The starting design is a 70-residue helical minibinder that lays its second helix against the bacterial UPF0398 protein OB1025, with the flanking helices and loops adding contacts on either side.

Target sequence: MKILMVTGYKPMELNIFKEDDSRIQFIKASIEKRVREFLEEGLEWVIISGQMGVELWAADVVMELKEEYPVQLGVFPPFENQDGRWPDALKEKYEELTMTADFFKPIYKGDYQGPYQFRTKDMWLIDKSDACLLLMDEEFPGSTKYFYDTLQKTAKDYPVFTITPQDIDDVVEDLRMQDPHYWD

Starting design: DDDDDDDDDKKKVRAILKQVYEDVKKSGEDPEYVAYQILNQSDFISETAFRKLMKLLKVLKKILKLEKKR

Modelled complex:
């Protein structure tokens, strides 16, 4: 696998409503574990749309992993002003990401015109990648069910690797056992 | 402090629902799908506001079904 798409929930779907929520670092650690495993197996690119939540947290992880691996980051939002109404701090973080990513290109020129732009963006990312890493809770599919709907329509033989709540719990416990103050 | 946050949240929920209604009427897409895409473009809302939004989307979905012609 050479190109990995990463996606998942928006923060509110995880009941994360503050940027200092401790669960964000747990999720990041889980993403890092899986991306490291893929990098050891020859991964070269991570691609995202840059939506808030799991994708931006994954971008943070990839930028840190660049210190150890020649991993590249591609950012492909559905249109040019995806961040237009975001809080200032998040907008600033996103805009910095668009400048520092190895590749950045909106799928559509111009602003939001309709939900079709998000469908095309998902189809494009699936088409250009070898697999998806998806943060998913089967008890609460939320927005992730629409990713699966889109994937089914593509008829692509496309592996989806999941990070579940249990996977996150396992990573947190493993790190705590290695260093009891890791999360302090 | 809390009063200001509540008013902002109510305004955000109303704005999101209005946009969802208009976009669904134009596109014919599922209201919940559209709501998630609008949320992708929105400022943060509180947990209470998000839960209220999700409940109101169920009502909106029913209203939109009643407005459709066969």
């Amino acid at each position: 696998m050479k190109i990995l798409m990463v996606t998942g929930y928006k923060p509110m779907e995880l009941n994360i409503f503050k940027e200092d929520d401790s669960r964000i670092q747990f999720i990041k650690a889980s993403i890092e574990k899986r991306v490291r495993e893929f990098l050891e197996e020859g991964l070269e690119w991570v691609i995202i749309s840059g939506q808030m939540g799991v994708e931006l947290w994954a971008a943070d992880v990839v930028m840190e992993l660049k210190e150890e691996y020649p991993v590249q980051l591609g950012v492909f939002p559905p249109f040019e002003n995806q961040d237009g109404r975001w809080p200032d701090a998040l907008k600033e973080k996103y805009e910095e990401l668009t400048m520092t990513a190895d590749f950045f290109k909106p799928i559509y020129k111009g602003d939001y015109q309709g939900p079709y732009q998000f469908r095309t963006k998902d189809m494009w990312l699936i088409d250009k990648s070898d697999a998806c890493l998806l943060l998913m809770d089967e008890e609460f599919p939320g927005s992730t069910k629409y990713f699966y709907d889109t994937l089914q329509k593509t008829a692509k033989d496309y592996p989806v690797f999941t990070i579940t709540p249990q996977d996150i719990d396992d990573v947190v416990e493993d790190l705590r056992m290695q260093d009891p103050h890791y999360w302090d | 402090d809390d009063d200001d946050d509540d008013d902002d949240d109510k305004k955000k929920v109303r704005a999101i629902l209005k946009q969802v209604y208009e976009d669904v009427k134009k596109s014919g897409e599922d209201p919940e799908y559209v709501a998630y895409q609008i949320l992708n473009q929105s400022d943060f809302i509180s947990e209470t506001a998000f839960r209220k939004l999700m409940k109101l989307l169920k009502v909106l979905k029913k209203i939109l079904k009643l407005e459709k012609k066969r």

Along helix 2, binder Y33 rests on target P115, R119 and Y146, while binder Q37, N40 and Q41 gather around target F118. Helix 1 meets target Y112 and P115, the loop after helix 2 follows target R85 and P87, and helix 3 reaches target M12 and F17. All structures and outcomes here are computed rather than measured, with each edit's effect inferred from how a structure prediction rates the interface.

Trial 1, Y36K, underperforms the starting design in silico. In helix 2, the binder's tyrosine lies across target E13, G142, S143 and Y146. Lysine keeps only S143 from that patch and adds a backbone hydrogen bond to target K10, while binder E32 loses its salt bridge to target K145. A slender, charged chain probably covers this surface less well than a ring.

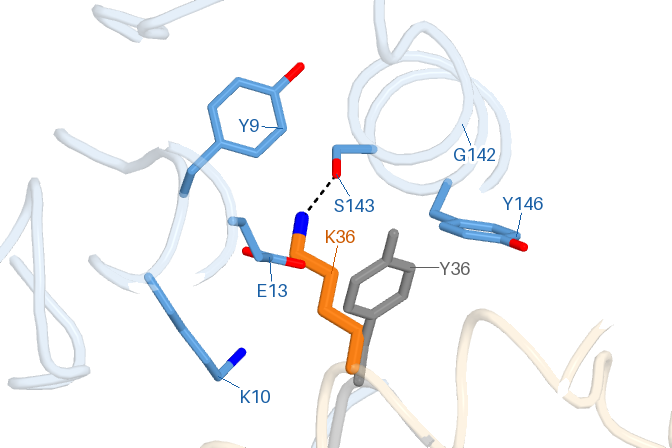
Y36K near target K10, E13, G142, S143 and Y146, with the old side chain gray, the new one orange and target residues blue. Here and below, any dashes link polar atoms that lie close in one sampled model; only those that persist from model to model count as bonds in the text.

Trial 2 makes Y33E, and predicted binding is far weaker. The binder's tyrosine sits against target P115, R119 and Y146 and hydrogen-bonds to the R119 backbone. The glutamate variant cannot be placed reliably, so its contacts are unknown, but losing the ring's broad surface is a plausible cause.

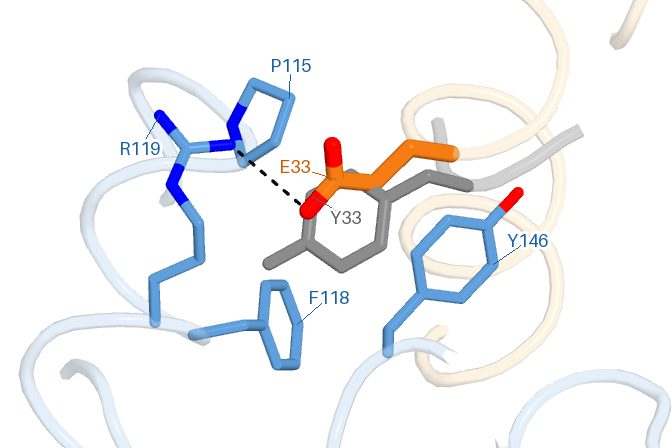
Y33E beside target P115, F118, R119 and Y146.

In trial 3, N40S outperforms the starting design in silico. Late in helix 2, serine preserves the asparagine's contact with target K10, its hydrogen bond to target Q51 and its backbone hydrogen bond to target W86, giving up only target F118. A smaller polar group may make the same bonds with less crowding. N40S is carried forward.

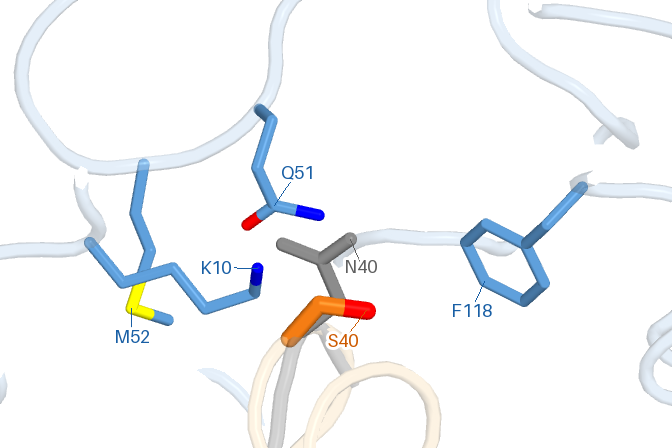
N40S among target K10, Q51, M52 and F118.

Trial 4 pairs Y36K/F50Y and greatly underperforms the best design so far in silico. Binder K36 forms a salt bridge with target E13 but surrenders the tyrosine's packing. In helix 3, binder Y50 stays on target M12 and exchanges target E13 for F17. Given trial 1, lysine is the likelier culprit, even with a charged partner.

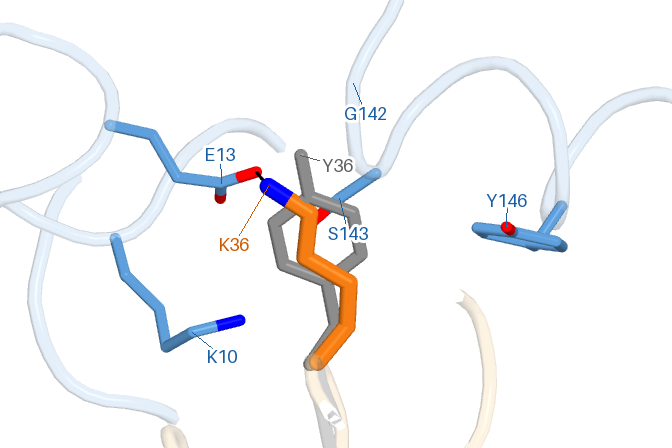
Y36K with target K10, E13, G142, S143 and Y146.

With D23G/I38E in trial 5, predicted binding is much weaker. Both original residues touch target Y112. Glycine removes the hydrogen bond and packing that binder D23 supplies and may loosen helix 1, while binder E38 replaces a nonpolar contact with a hydrogen bond to that tyrosine. Poorer coverage of its ring could explain the loss, though the edits are not separated.

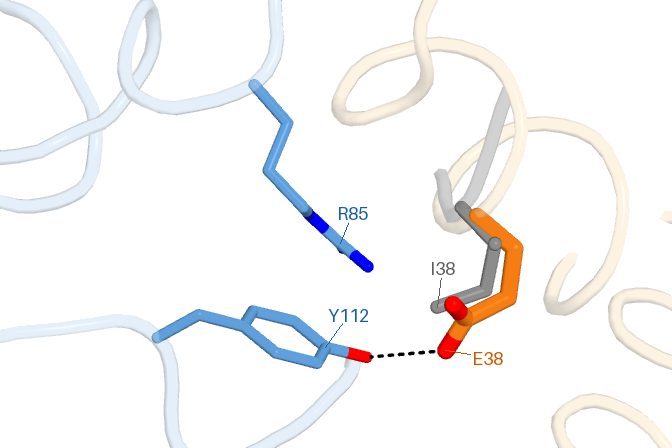
I38E near target R85 and Y112.

Trial 6, D43V/F50N, underperforms by a wide margin in silico. In the binder's loop, D43 makes a backbone-to-backbone hydrogen bond with target R85 and leans on target P87, whereas valine only grazes them. Binder N50 touches target M12 and F17 and bonds to the M12 backbone, but offers less nonpolar surface than phenylalanine. Either change could be costly.

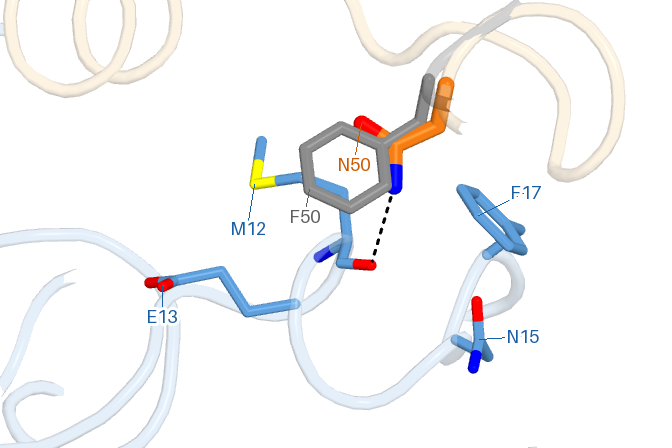
F50N beside target M12, E13, N15 and F17.

Trial 7 combines Y33F/Q37E/F44P, giving weaker predicted binding. Binder F33 and E37 keep their predecessors' packing partners. The visible loss is in the loop, where binder F44 spans target M52, P87 and L90 and proline reaches only P87. That suggests a penalty for uncovering this hydrophobic patch, and proline may also constrain the loop.

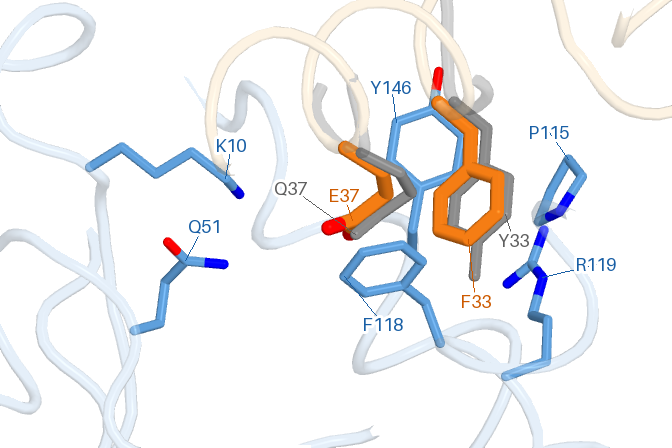
Y33F/Q37E with target K10, P115, F118, R119 and Y146.

In trial 8, E29H makes predicted binding far weaker. From the loop before helix 2, the binder's glutamate touches target P115 and forms a salt bridge with target R119. Mostly neutral histidine is unlikely to replace that charge pairing, although the variant yields no dependable placement in which to check.

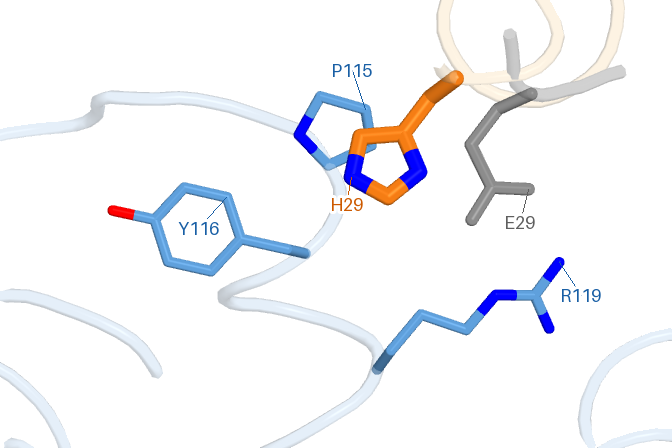
E29H laid onto the earlier design's pose, near target P115, Y116 and R119.

Trial 9, Y33F/Q37E/F50Y, outperforms the best design so far in silico. Binder F33 holds target P115, R119 and Y146 without a hydroxyl, and binder E37 stays on target F118 while gaining a salt bridge to target K10. Binder Y50 lies against target M12 and F17. No single edit can take the credit, but the contrast with trial 7 points to keeping F44, adding Y50, or both. All three edits are carried forward with N40S.

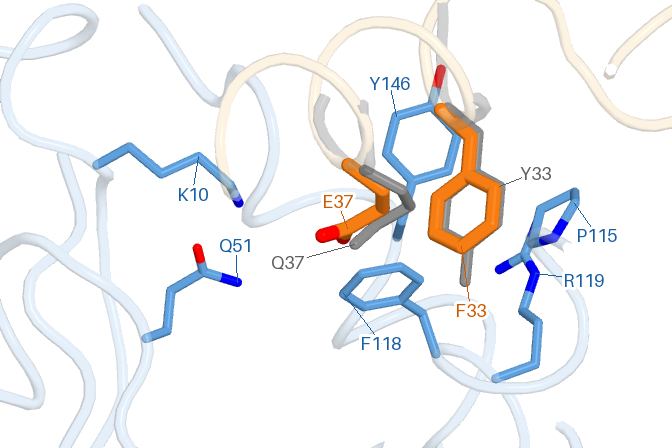
Y33F/Q37E among target K10, Q51, P115, F118, R119 and Y146.

S42F, in trial 10, weakens predicted binding. The binder's loop serine only brushes target M52, R85 and W86. Phenylalanine settles against R85, but binder F44 gains target P11 and loses target L90. The added bulk may push the loop out of a better seat.

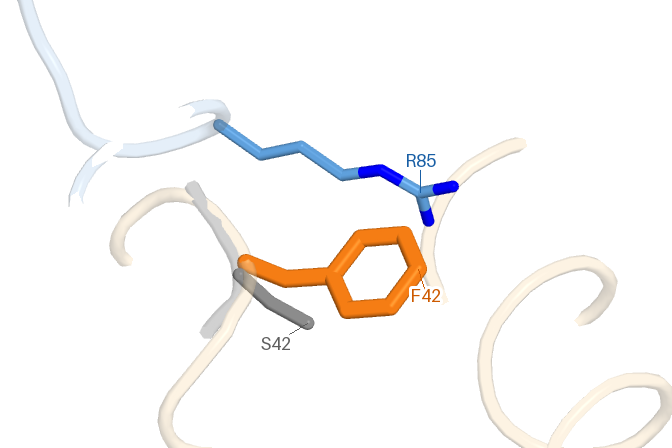
S42F next to target R85.

Trial 11 introduces Q19D/D43M/F44I and underperforms in silico. Binder position 19 in helix 1 loses a marginal contact with target Y112, and binder M43 preserves the backbone bond to target R85. Binder I44 retains target M52 and P87 but misses target E19 and L90, and the salt bridge from binder E37 to target K10 disappears. Shorter reach at position 44 would fit trial 7, though neither trial isolates it.

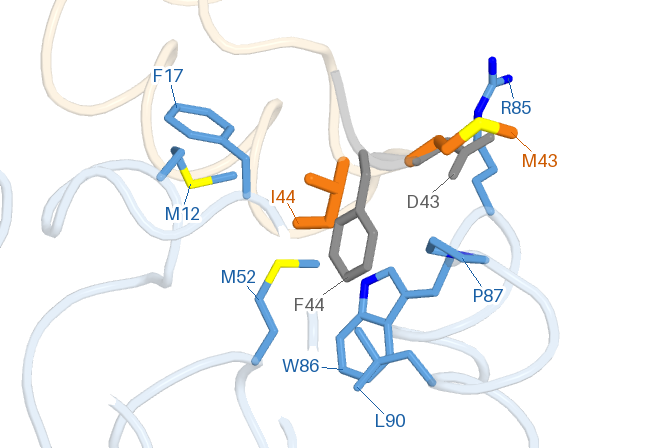
D43M/F44I with target M52, R85, W86, P87 and L90.

In trial 12, Y36L leaves predicted binding about the same. Leucine keeps target E13 and G142, loses target S143 and Y146, and picks up target K10. Set against the lysine result, this suggests that uncharged bulk matters more here than aromaticity. The best design so far keeps Y36.

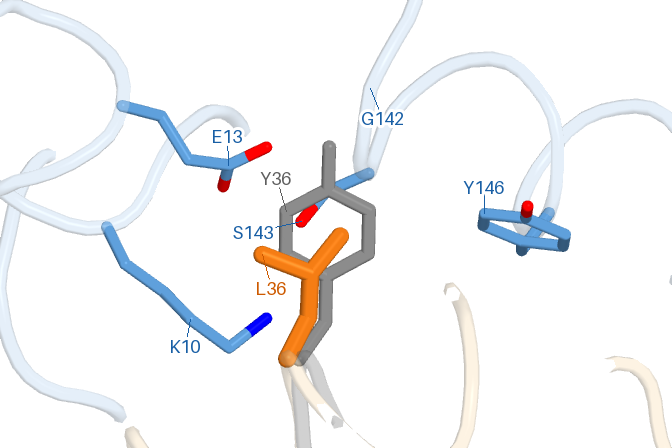
Y36L beside target K10, E13, G142, S143 and Y146.

Trial 13, S27N/F33L/Y50R, sharply underperforms in silico. Beforehand, binder S27 at the end of helix 1 touches target P115, binder F33 covers target P115, R119 and Y146, and binder Y50 covers target M12 and F17. The variant has no trustworthy docked arrangement. Removing both rings is a plausible cause, but the contacts cannot apportion blame.

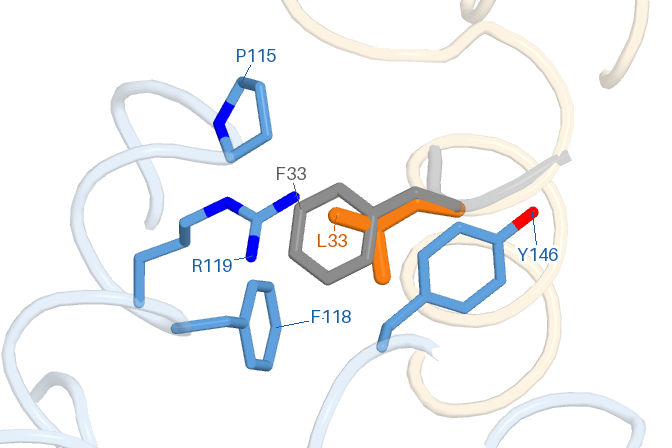
F33L near target P115, F118, R119 and Y146.

For F33D/Y36F/S42W in trial 14, predicted binding is much weaker. Binder D33 forms salt bridges with target R119 and K145, but leaves target P115 and approaches the like-charged target D149. Binder S27 and E29 also slip off that proline. Binder F36 keeps the tyrosine's partners, and binder W42 leans on target R85 as phenylalanine does in trial 10. Earlier trials make positions 33 and 42 the likelier sources of the loss.

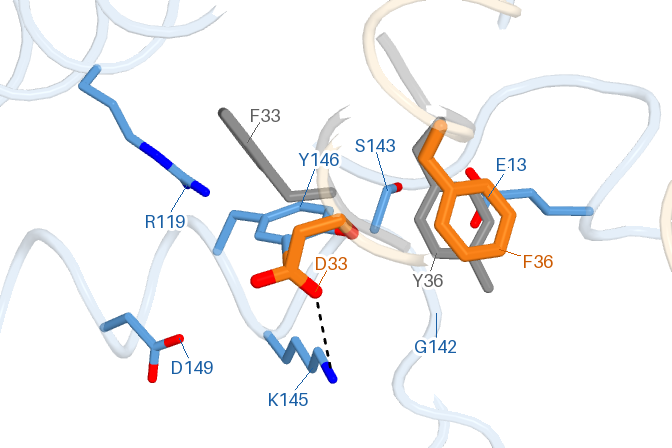
F33D/Y36F with target E13, R119, G142, S143, K145, Y146 and D149.

Trial 15 makes Q41I/I45L, and predicted binding is stronger. At the end of helix 2, isoleucine retains the glutamine's contacts with target F79, Y112 and F118 and adds target Q82. Binder loop position 45 only skims target F17 before and after. A nonpolar side chain plausibly suits the aromatic cluster better, although Q41I is not tested alone. The gain comes despite binder F33 leaving target P115, and binder E37 losing its salt bridge and nearing the like-charged target D122. Both edits are kept.

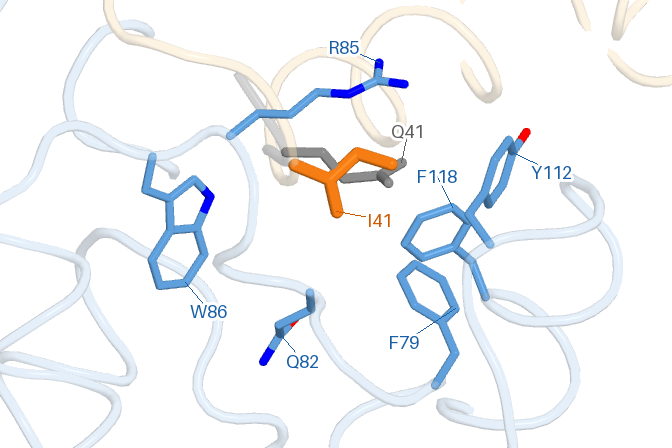
Q41I among target F79, Q82, Y112 and F118.

The overall best design is Y33F/Q37E/N40S/Q41I/I45L/F50Y. It far outperforms the starting design in silico, and its interface is predicted with confidence.

Final design: DDDDDDDDDKKKVRAILKQVYEDVKKSGEDPEFVAYEILSISDFLSETAYRKLMKLLKVLKKILKLEKKR

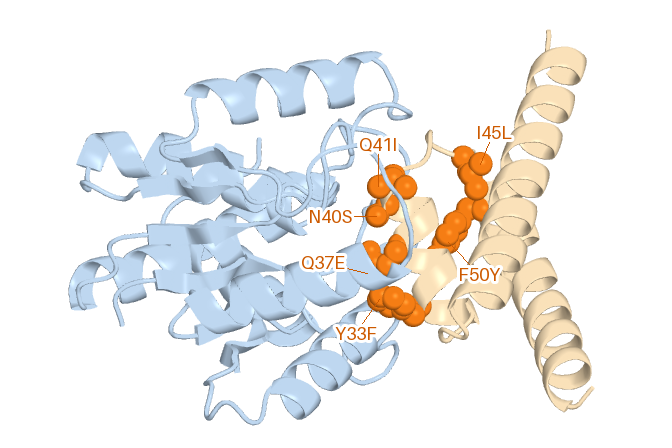
The whole final complex, with the target pale blue, the binder pale orange and side chains that differ from the start as orange spheres.

Against this target, the predictions favor a binder whose helix 2 supplies broad, largely nonpolar packing. That means an aromatic ring at 33 against target R119 and Y146, uncharged bulk such as tyrosine or leucine at 36, and a small polar serine at 40 beside target Q51. Combined edits also support isoleucine at 41 among target F79, Y112 and F118, phenylalanine at 44 across target M52, P87 and L90, and an aromatic at 50 over target M12 and F17.

Around this core, they favor keeping binder E29 paired with target R119, binder D23 and I38 on target Y112, and a small residue at 42 beside the loop's backbone bond to target R85. They disfavor acidic residues at binder position 33, lysine at 36, bulky rings at 42 and, less certainly, shorter side chains at 44. At 33 and 36, new salt bridges appear to be poor compensation for lost packing.